The binder in this run covers a largely nonpolar surface on the MoaD/ThiS family protein of Thermanaerosceptrum fracticalcis, formed by neighboring strands and the proline-containing loops around them. It is a 68-residue minibinder that lays its second and third helices against that surface. The structures and every change in binding described here were predicted by computation, not measured.

Target sequence: MGEVREVEVLIEFFPPYRESSGLNVKRVMIDGNATTIEDLLQVLLTDVQSLHKHILLQYPWQQQILIIKNNSPVKEGEIIKDKDHLFFLPPLIGG

Starting binder: QENEEGLTLEEKFERILELFERLAKKGDPYGQENLKAYQEVAERAFEEGNEDIIDLFLEILEEALAAQ

Predicted structure:
Amino acid sequence: MGEVREVEVLIEFFPPYRESSGLNVKRVMIDGNATTIEDLLQVLLTDVQSLHKHILLQYPWQQQILIIKNNSPVKEGEIIKDKDHLFFLPPLIGG
Amino acid sequence: QENEEGLTLEEKFERILELFERLAKKGDPYGQENLKAYQEVAERAFEEGNEDIIDLFLEILEEALAAQ
Repeated sequence: MGEVREVEVLIEFFPPYRESSGLNVKRVMIDGNATTIEDLLQVLLTDVQSLHKHILLQYPWQQQILIIKNNSPVKEGEIIKDKDHLFFLPPLIGG
Repeated sequence: QENEEGLTLEEKFERILELFERLAKKGDPYGQENLKAYQEVAERAFEEGNEDIIDLFLEILEEALAAQ
């Protein structure tokens, strides 16, 4: 018996990720139990390779992007659940 | 800080707009692009009455200015 449940996450892209990806939103399907934000990012960056322009997973992602889930910033290792809606925002370090 | 939590949602949003303006005055064109993203989310949060996002953004923007 394969995976009983898959996690479907809705990712909403804001500038500059919206422009780089060519997408306003993307649904990402991930293997079910105990999917972390890091697992999600690996799948996403495989599917949307243009995002490597902004997010390099060999470095801490928390310094490269703000991800908001349930009105709060996502933490390292946070579990992502089915039907979560994530906002991808740039850092405010612009200078 | 607690006075900001006692403010109306509209007053908090007006504060956010002030903070956006102050960040934009740093004159970094790259920073202005990032501010567009935050402005879009803040406007949606204001329209939806999402005070949690508004409070989060107040904290983020104030910290960004303080880190100068």

At the outset, binder helix 2 ran from target E12, F14 and R18 across to the C-terminal stretch from L89 to L92. Helix 3 lay over target I68, N71 and P73 and also reached L89 and L92. Each variant was built on the best design so far, the incumbent, and compared with it. All replacements are in the binder.

## E40Q/L56K/F57E

In helix 2, E40 rested on target F14 and formed a salt bridge with R18. In helix 3, L56 touched target I68 and P73, and F57 touched I68 and L89. The E40Q/L56K/F57E variant showed greatly reduced predicted binding, and it could not be placed on the target reliably. Putting charges against a hydrophobic patch while removing an ion pair was probably costly, though the individual effects could not be separated.

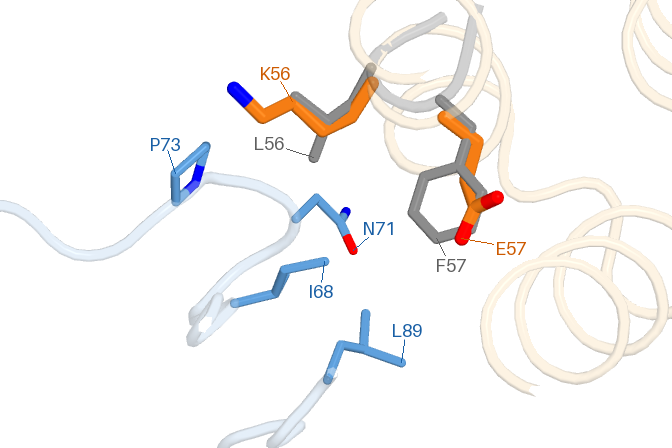
L56K and F57E laid onto the earlier pose near target I68, N71, P73 and L89, with old side chains gray, new ones orange and target residues blue. Here and below, any dashes link polar atoms that lie close in one sampled model; the description keeps to bonds found in a majority of the models.

## G31M

G31, in helix 2, had no persistent contact with the target. The complex with the binder bearing G31M was predicted to be tighter, and this variant became the incumbent. The methionine reached target L92, plausibly covering more of that leucine. Methionine also favors a helix more than glycine does, which may have helped.

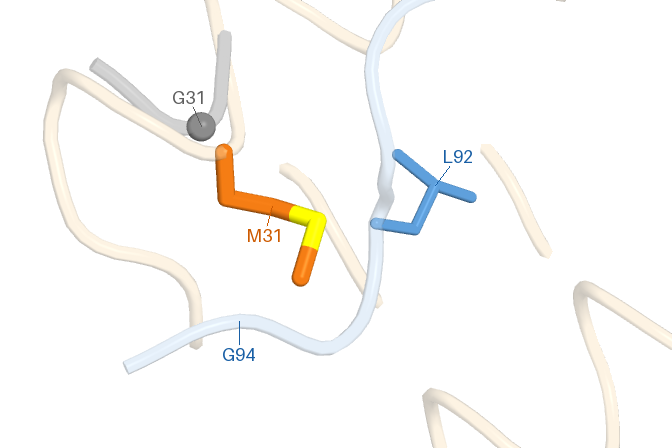
G31M with target L92 and G94.

## F57Y

The ring of F57 lay against target I68 and L89. F57Y, when placed in the incumbent, shifted predicted binding sharply for the worse, and no dependable binding mode emerged. Tyrosine adds only a hydroxyl, so the likely explanation is that this aliphatic site offered neither room nor a hydrogen-bonding partner for it.

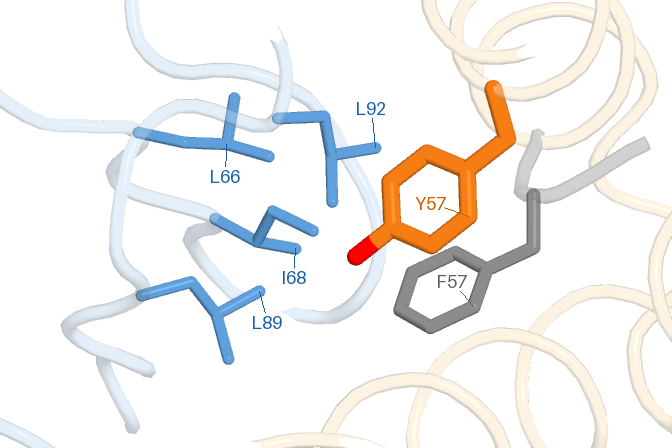
F57Y with target L66, I68, L89 and L92.

## Y38H

Y38, in the middle of helix 2, contacted target L66, L89, P90 and L92 and hydrogen-bonded to the P90 backbone. The Y38H variant showed reduced predicted binding. Histidine kept the hydrogen bond and the contacts with P90 and L92 but lost L66 and L89, and binder F57 also parted from target L89. The smaller, more polar ring apparently left the space between the leucines underfilled.

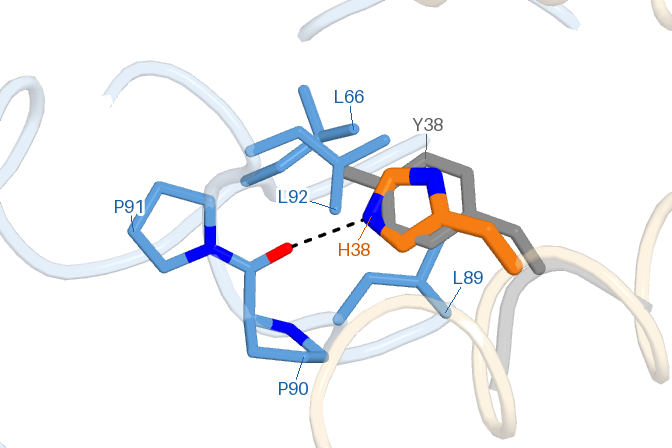
Y38H with target L66, L89, P90, P91 and L92.

## R44Q

Toward the end of helix 2, R44 formed a salt bridge with target E12. With R44Q, the complex was predicted to be looser than the incumbent's. Glutamine only grazed target E12 and F87. Being shorter and neutral, it could not make the ion pair, which probably accounted for the loss.

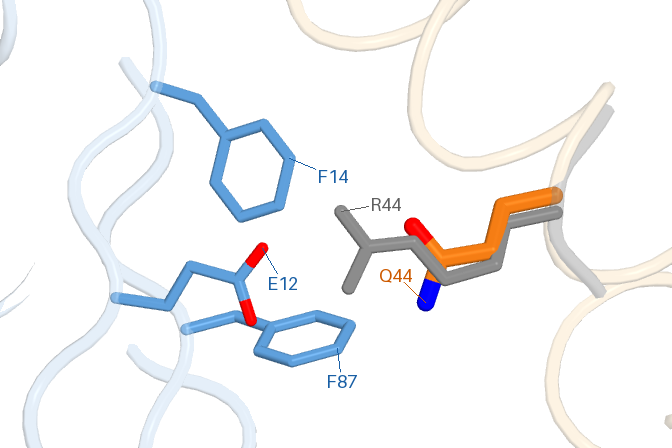
R44Q with target E12, F14 and F87.

## Y38I

This replacement returned to the tyrosine that sat among target L66, L89, P90 and L92 and bonded to the P90 backbone. Y38I moved predicted binding strongly in the unfavorable direction. Isoleucine touched L89 and L92 but lost L66, P90 and the hydrogen bond, and binder N34 lost its own bond to the target P91 backbone. Together with the milder histidine result, this suggested that the site needed both a large ring and a hydrogen-bond donor.

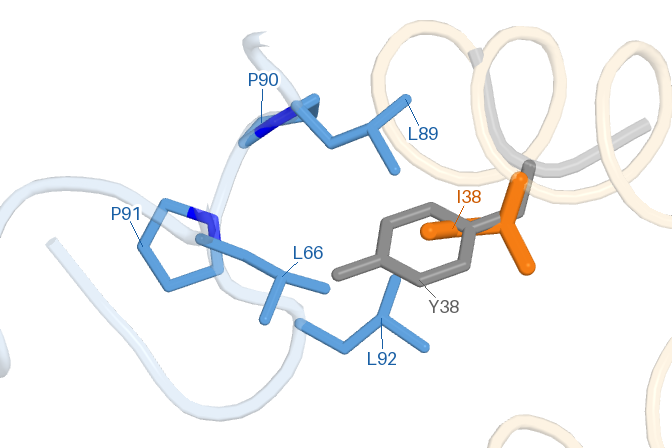
Y38I with target L66, L89, P90, P91 and L92.

## D52Y/L56F/I60L

Along helix 3, D52 lay against target N71, L56 covered I68 and P73, and I60 now only brushed L66 and L92. The D52Y/L56F/I60L variant showed much weaker predicted binding. Y52 spread over target N71, S72 and P73, F56 exchanged I68 for L66 while keeping P73, and L60 rested on L92. These contacts did not explain so large a loss, although the bulky rings may have kept the helix from seating well.

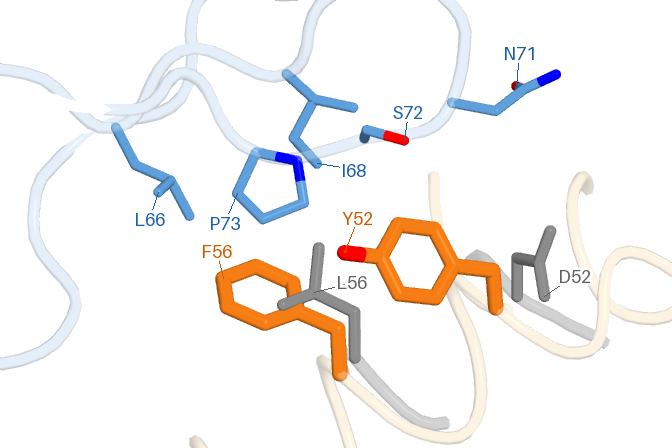
L56F and D52Y with target L66, I68, N71, S72 and P73.

## E40K/I53V/A64G

E40 paired with target R18 and touched F14, while in helix 3, I53 met target N71 and A64 met L92. The complex bearing E40K/I53V/A64G was predicted to be far looser, with no well-defined arrangement of the partners. Lysine would face a like charge at R18, and the other replacements trimmed nonpolar surface and put glycine in a helix. Any of these could have contributed.

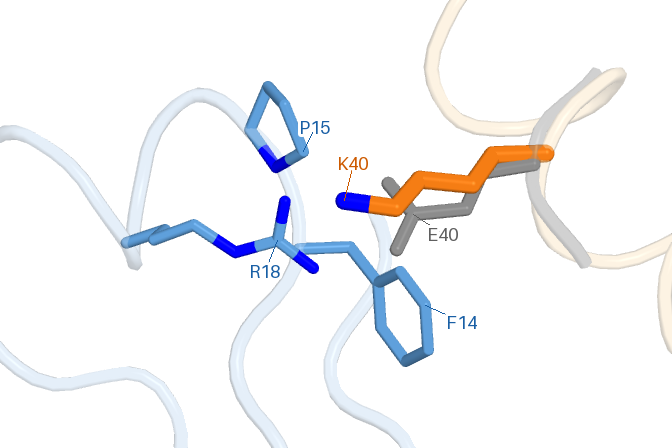
E40K laid onto the earlier pose near target F14, P15 and R18.

## A37V/F57Y/A64S

A37, in helix 2, fitted against target P15 and P90. F57 contacted target I68 and L89, and A64 contacted L92. Introducing A37V/F57Y/A64S shifted predicted binding heavily for the worse and left the docking uncertain. F57Y had done the same alone, so little could be learned about the valine or the serine.

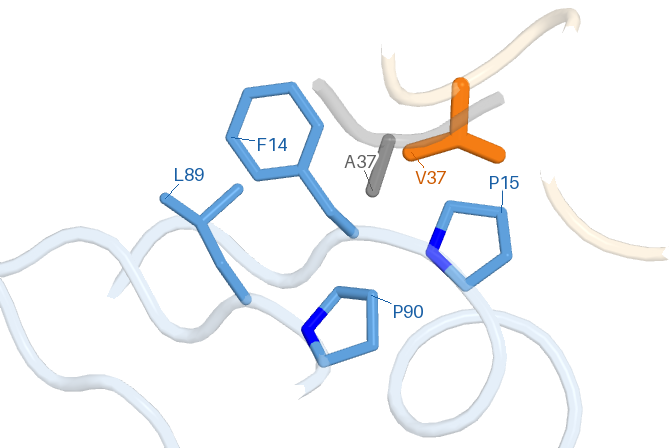
A37V with target F14, P15, L89 and P90.

## R44H/D52Y/L61F

R44 held the salt bridge to target E12, D52 touched N71, and L61, in helix 3, just reached L92. The R44H/D52Y/L61F variant showed a steep fall in predicted binding and had no credible placement on the target. Histidine, short and mostly neutral, would be a poor partner for E12. The glutamine at that position had cost less, however, so the other new rings may have added to the penalty.

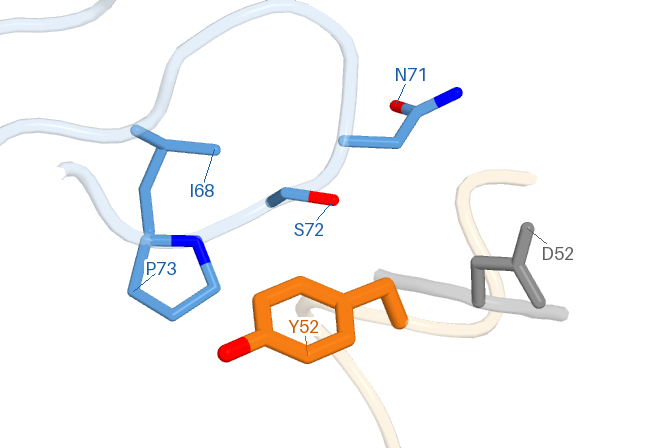
D52Y with target I68, N71, S72 and P73.

## Y30K/N34K/V41L

In helix 2, Y30 skimmed target P91, N34 touched P90 and hydrogen-bonded to the P91 backbone, and V41 lay on F14, F87 and L89. With Y30K/N34K/V41L, the complex was predicted to be tighter, and this variant became the incumbent, retaining G31M.

K30 made no lasting target contact. K34 kept the backbone bond and lay along target P90, P91 and L92, while L41 stayed on F14 and F87 but gave up L89. Lysine's long methylene chain and terminal donor seem well suited to that proline-rich stretch, but the gain belonged to the set, and the leucine or the change at position 30 could also have supplied it.

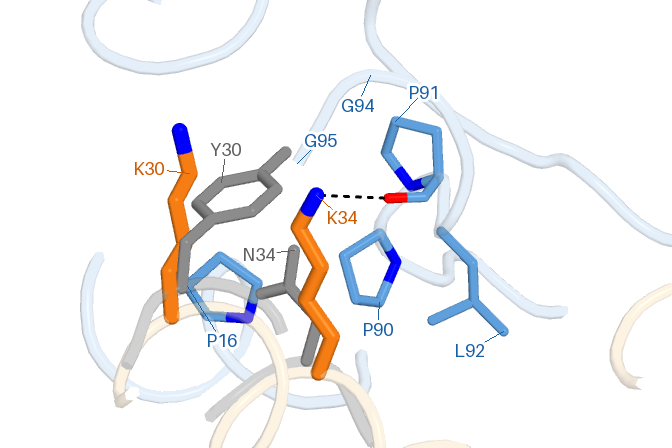
N34K and Y30K with target P16, P90, P91, L92, G94 and G95.

## A37N/D52N/L61A

A37 sat against target P15 and P90, D52 against N71, and L61 at the fringe of L92. A37N/D52N/L61A, placed in the new incumbent, lowered predicted binding substantially. N37 touched target F14 and P15 and hydrogen-bonded to the P15 backbone, but lost P90. N52 scarcely reached N71, A61 had no regular contact, and binder A64 picked up target I93. The new hydrogen bond did not rescue the set, perhaps because asparagine crowded the alanine's site or because losing L61 weakened the binder's own packing.

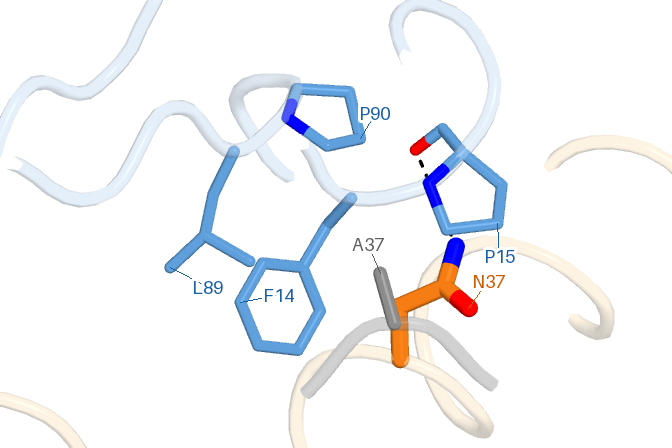
A37N with target F14, P15, L89 and P90.

## E40D

E40 leaned on target F14 while pairing with R18. The E40D variant showed reduced predicted binding. Aspartate kept both interactions, binder A37 gained contact with target F14, and binder E33 came close to the like-charged target E19, as it had in the starting design. The cause was not obvious from the contacts. The shorter side chain may have required a small shift of the helix, and aspartate is also a poorer helix former.

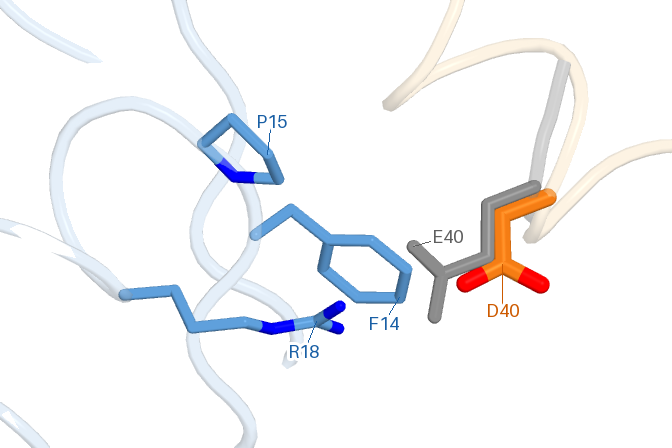
E40D with target F14, P15 and R18.

## K34L

K34 ran along target P90, P91 and L92 and hydrogen-bonded to the P91 backbone. The complex bearing K34L was predicted to be looser than the incumbent's. Leucine kept P90 and L92 but lost both the packing and the bond to P91, and binder Y38 slipped off target L89. Asparagine and lysine had each made that bond, so a donor here probably helped hold the helix against the target's tail.

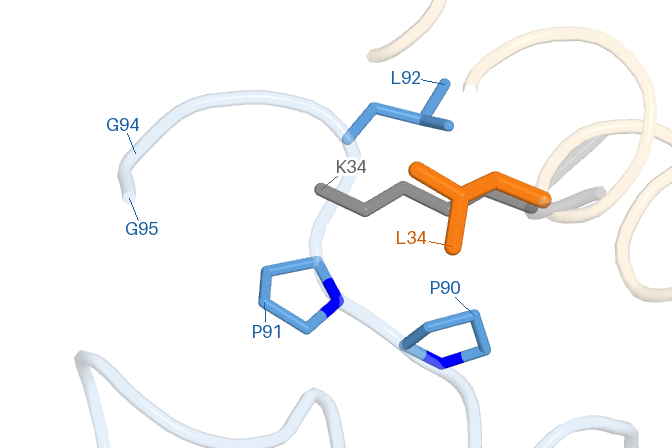
K34L with target P90, P91, L92, G94 and G95.

## Y38E/E40T/L61Q

Y38 was lodged among target L66, L89, P90 and L92, E40 engaged F14 and R18, and L61 lightly touched L92. Y38E/E40T/L61Q shifted predicted binding far in the unfavorable direction, and no trustworthy model of the complex resulted. A carboxylate among leucines, unable to donate a hydrogen bond to P90, was a likely liability, as was losing the partner for R18. Their shares could not be told apart.

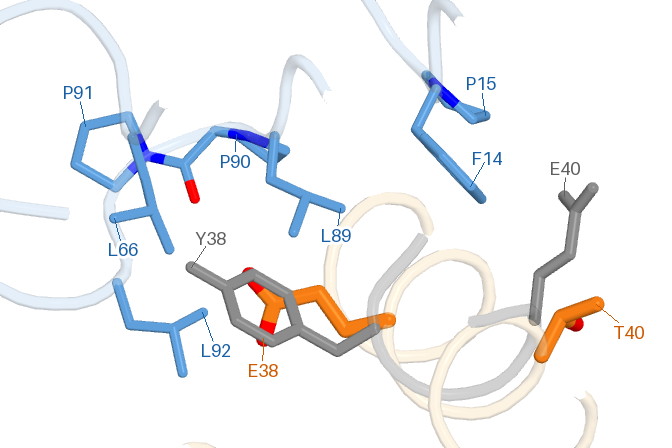
Y38E and E40T laid onto the earlier pose near target F14, P15, L66, L89, P90, P91 and L92.

## A37I/L41M/R44Y

On successive turns of helix 2, A37 met target P15 and P90, L41 met F14 and F87, and R44 paired with E12. The A37I/L41M/R44Y variant showed greatly reduced predicted binding. I37 added target F14, M41 added L89, and Y44 exchanged the salt bridge for packing on F87. Binder Y38 also gained a bond to the target L92 backbone, and A64 reached target I93. The added contacts apparently did not offset the lost ion pair and possible crowding at position 37.

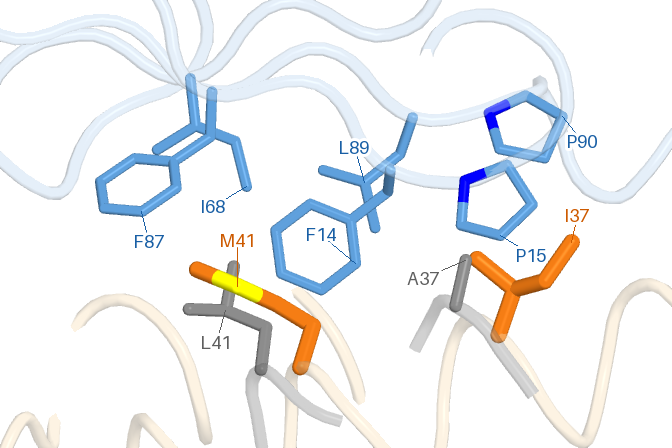
A37I and L41M with target F14, P15, I68, F87, L89 and P90.

## R44E

R44 supplied the positive charge opposite target E12. With R44E, the complex was predicted to be looser. The glutamate sat close to E12, turning attraction into likely repulsion, while binder A64 gained contact with target I93. As with R44Q, loss of the salt bridge was the simplest explanation.

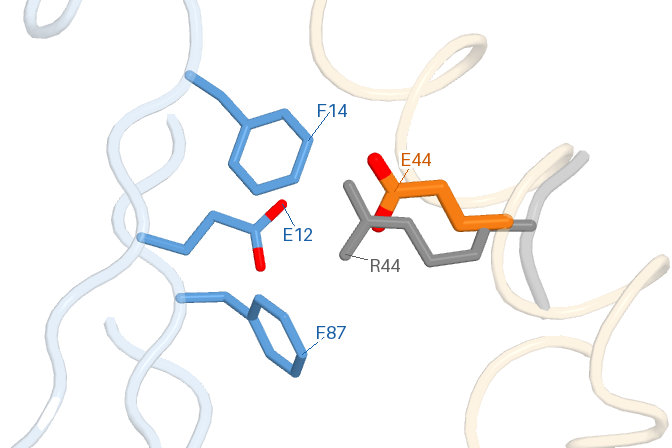
R44E with target E12, F14 and F87.

## The resulting design and what the target wants

The best design carried Y30K/G31M/N34K/V41L and was predicted to bind better than the start, with a confidently modelled interface.

Final binder: QENEEGLTLEEKFERILELFERLAKKGDPKMQEKLKAYQELAERAFEEGNEDIIDLFLEILEEALAAQ

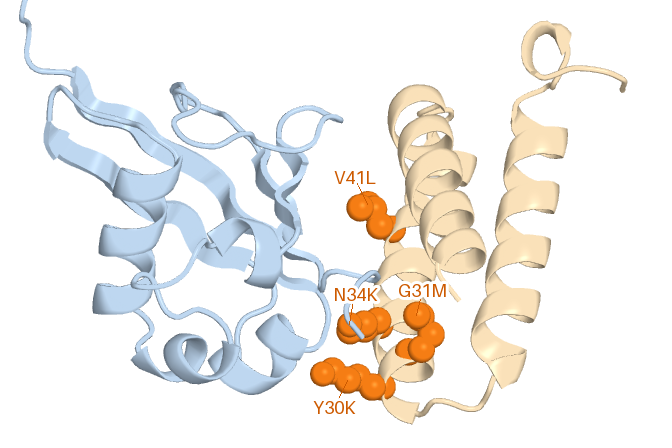
The final complex, with the target pale blue, the binder pale orange and side chains that differ from the start as orange spheres.

The predictions favored a hydrophobic center built on binder Y38 and F57. Position 38 did best with a large aromatic that could fill the space by target L66, L89 and L92 and bond to the P90 backbone. Position 57 preferred a plain phenyl ring against target L89. Position 34 favored a donor for the target P91 backbone, with lysine predicted to bind better than leucine. Methionine was preferred to glycine at 31, although in the final model target L92 was covered by binder K34, L35, Y38, I60 and A64 without steady contact from M31.

At the edge, the predictions favored arginine at 44 opposite target E12 and glutamate, rather than aspartate, at 40 opposite R18. Leucine at 41 sat well on target F14 and F87. Keeping A37 small and retaining D52, I53 and L56 over target I68, N71 and P73 also looked prudent, though these positions were changed only in combinations.

The predictions disfavored polar groups against the aliphatic patch, loss of the backbone hydrogen bonds to the target's tail, and removal or reversal of the paired charges. Added bulk and extra contacts did not by themselves bring better predicted binding.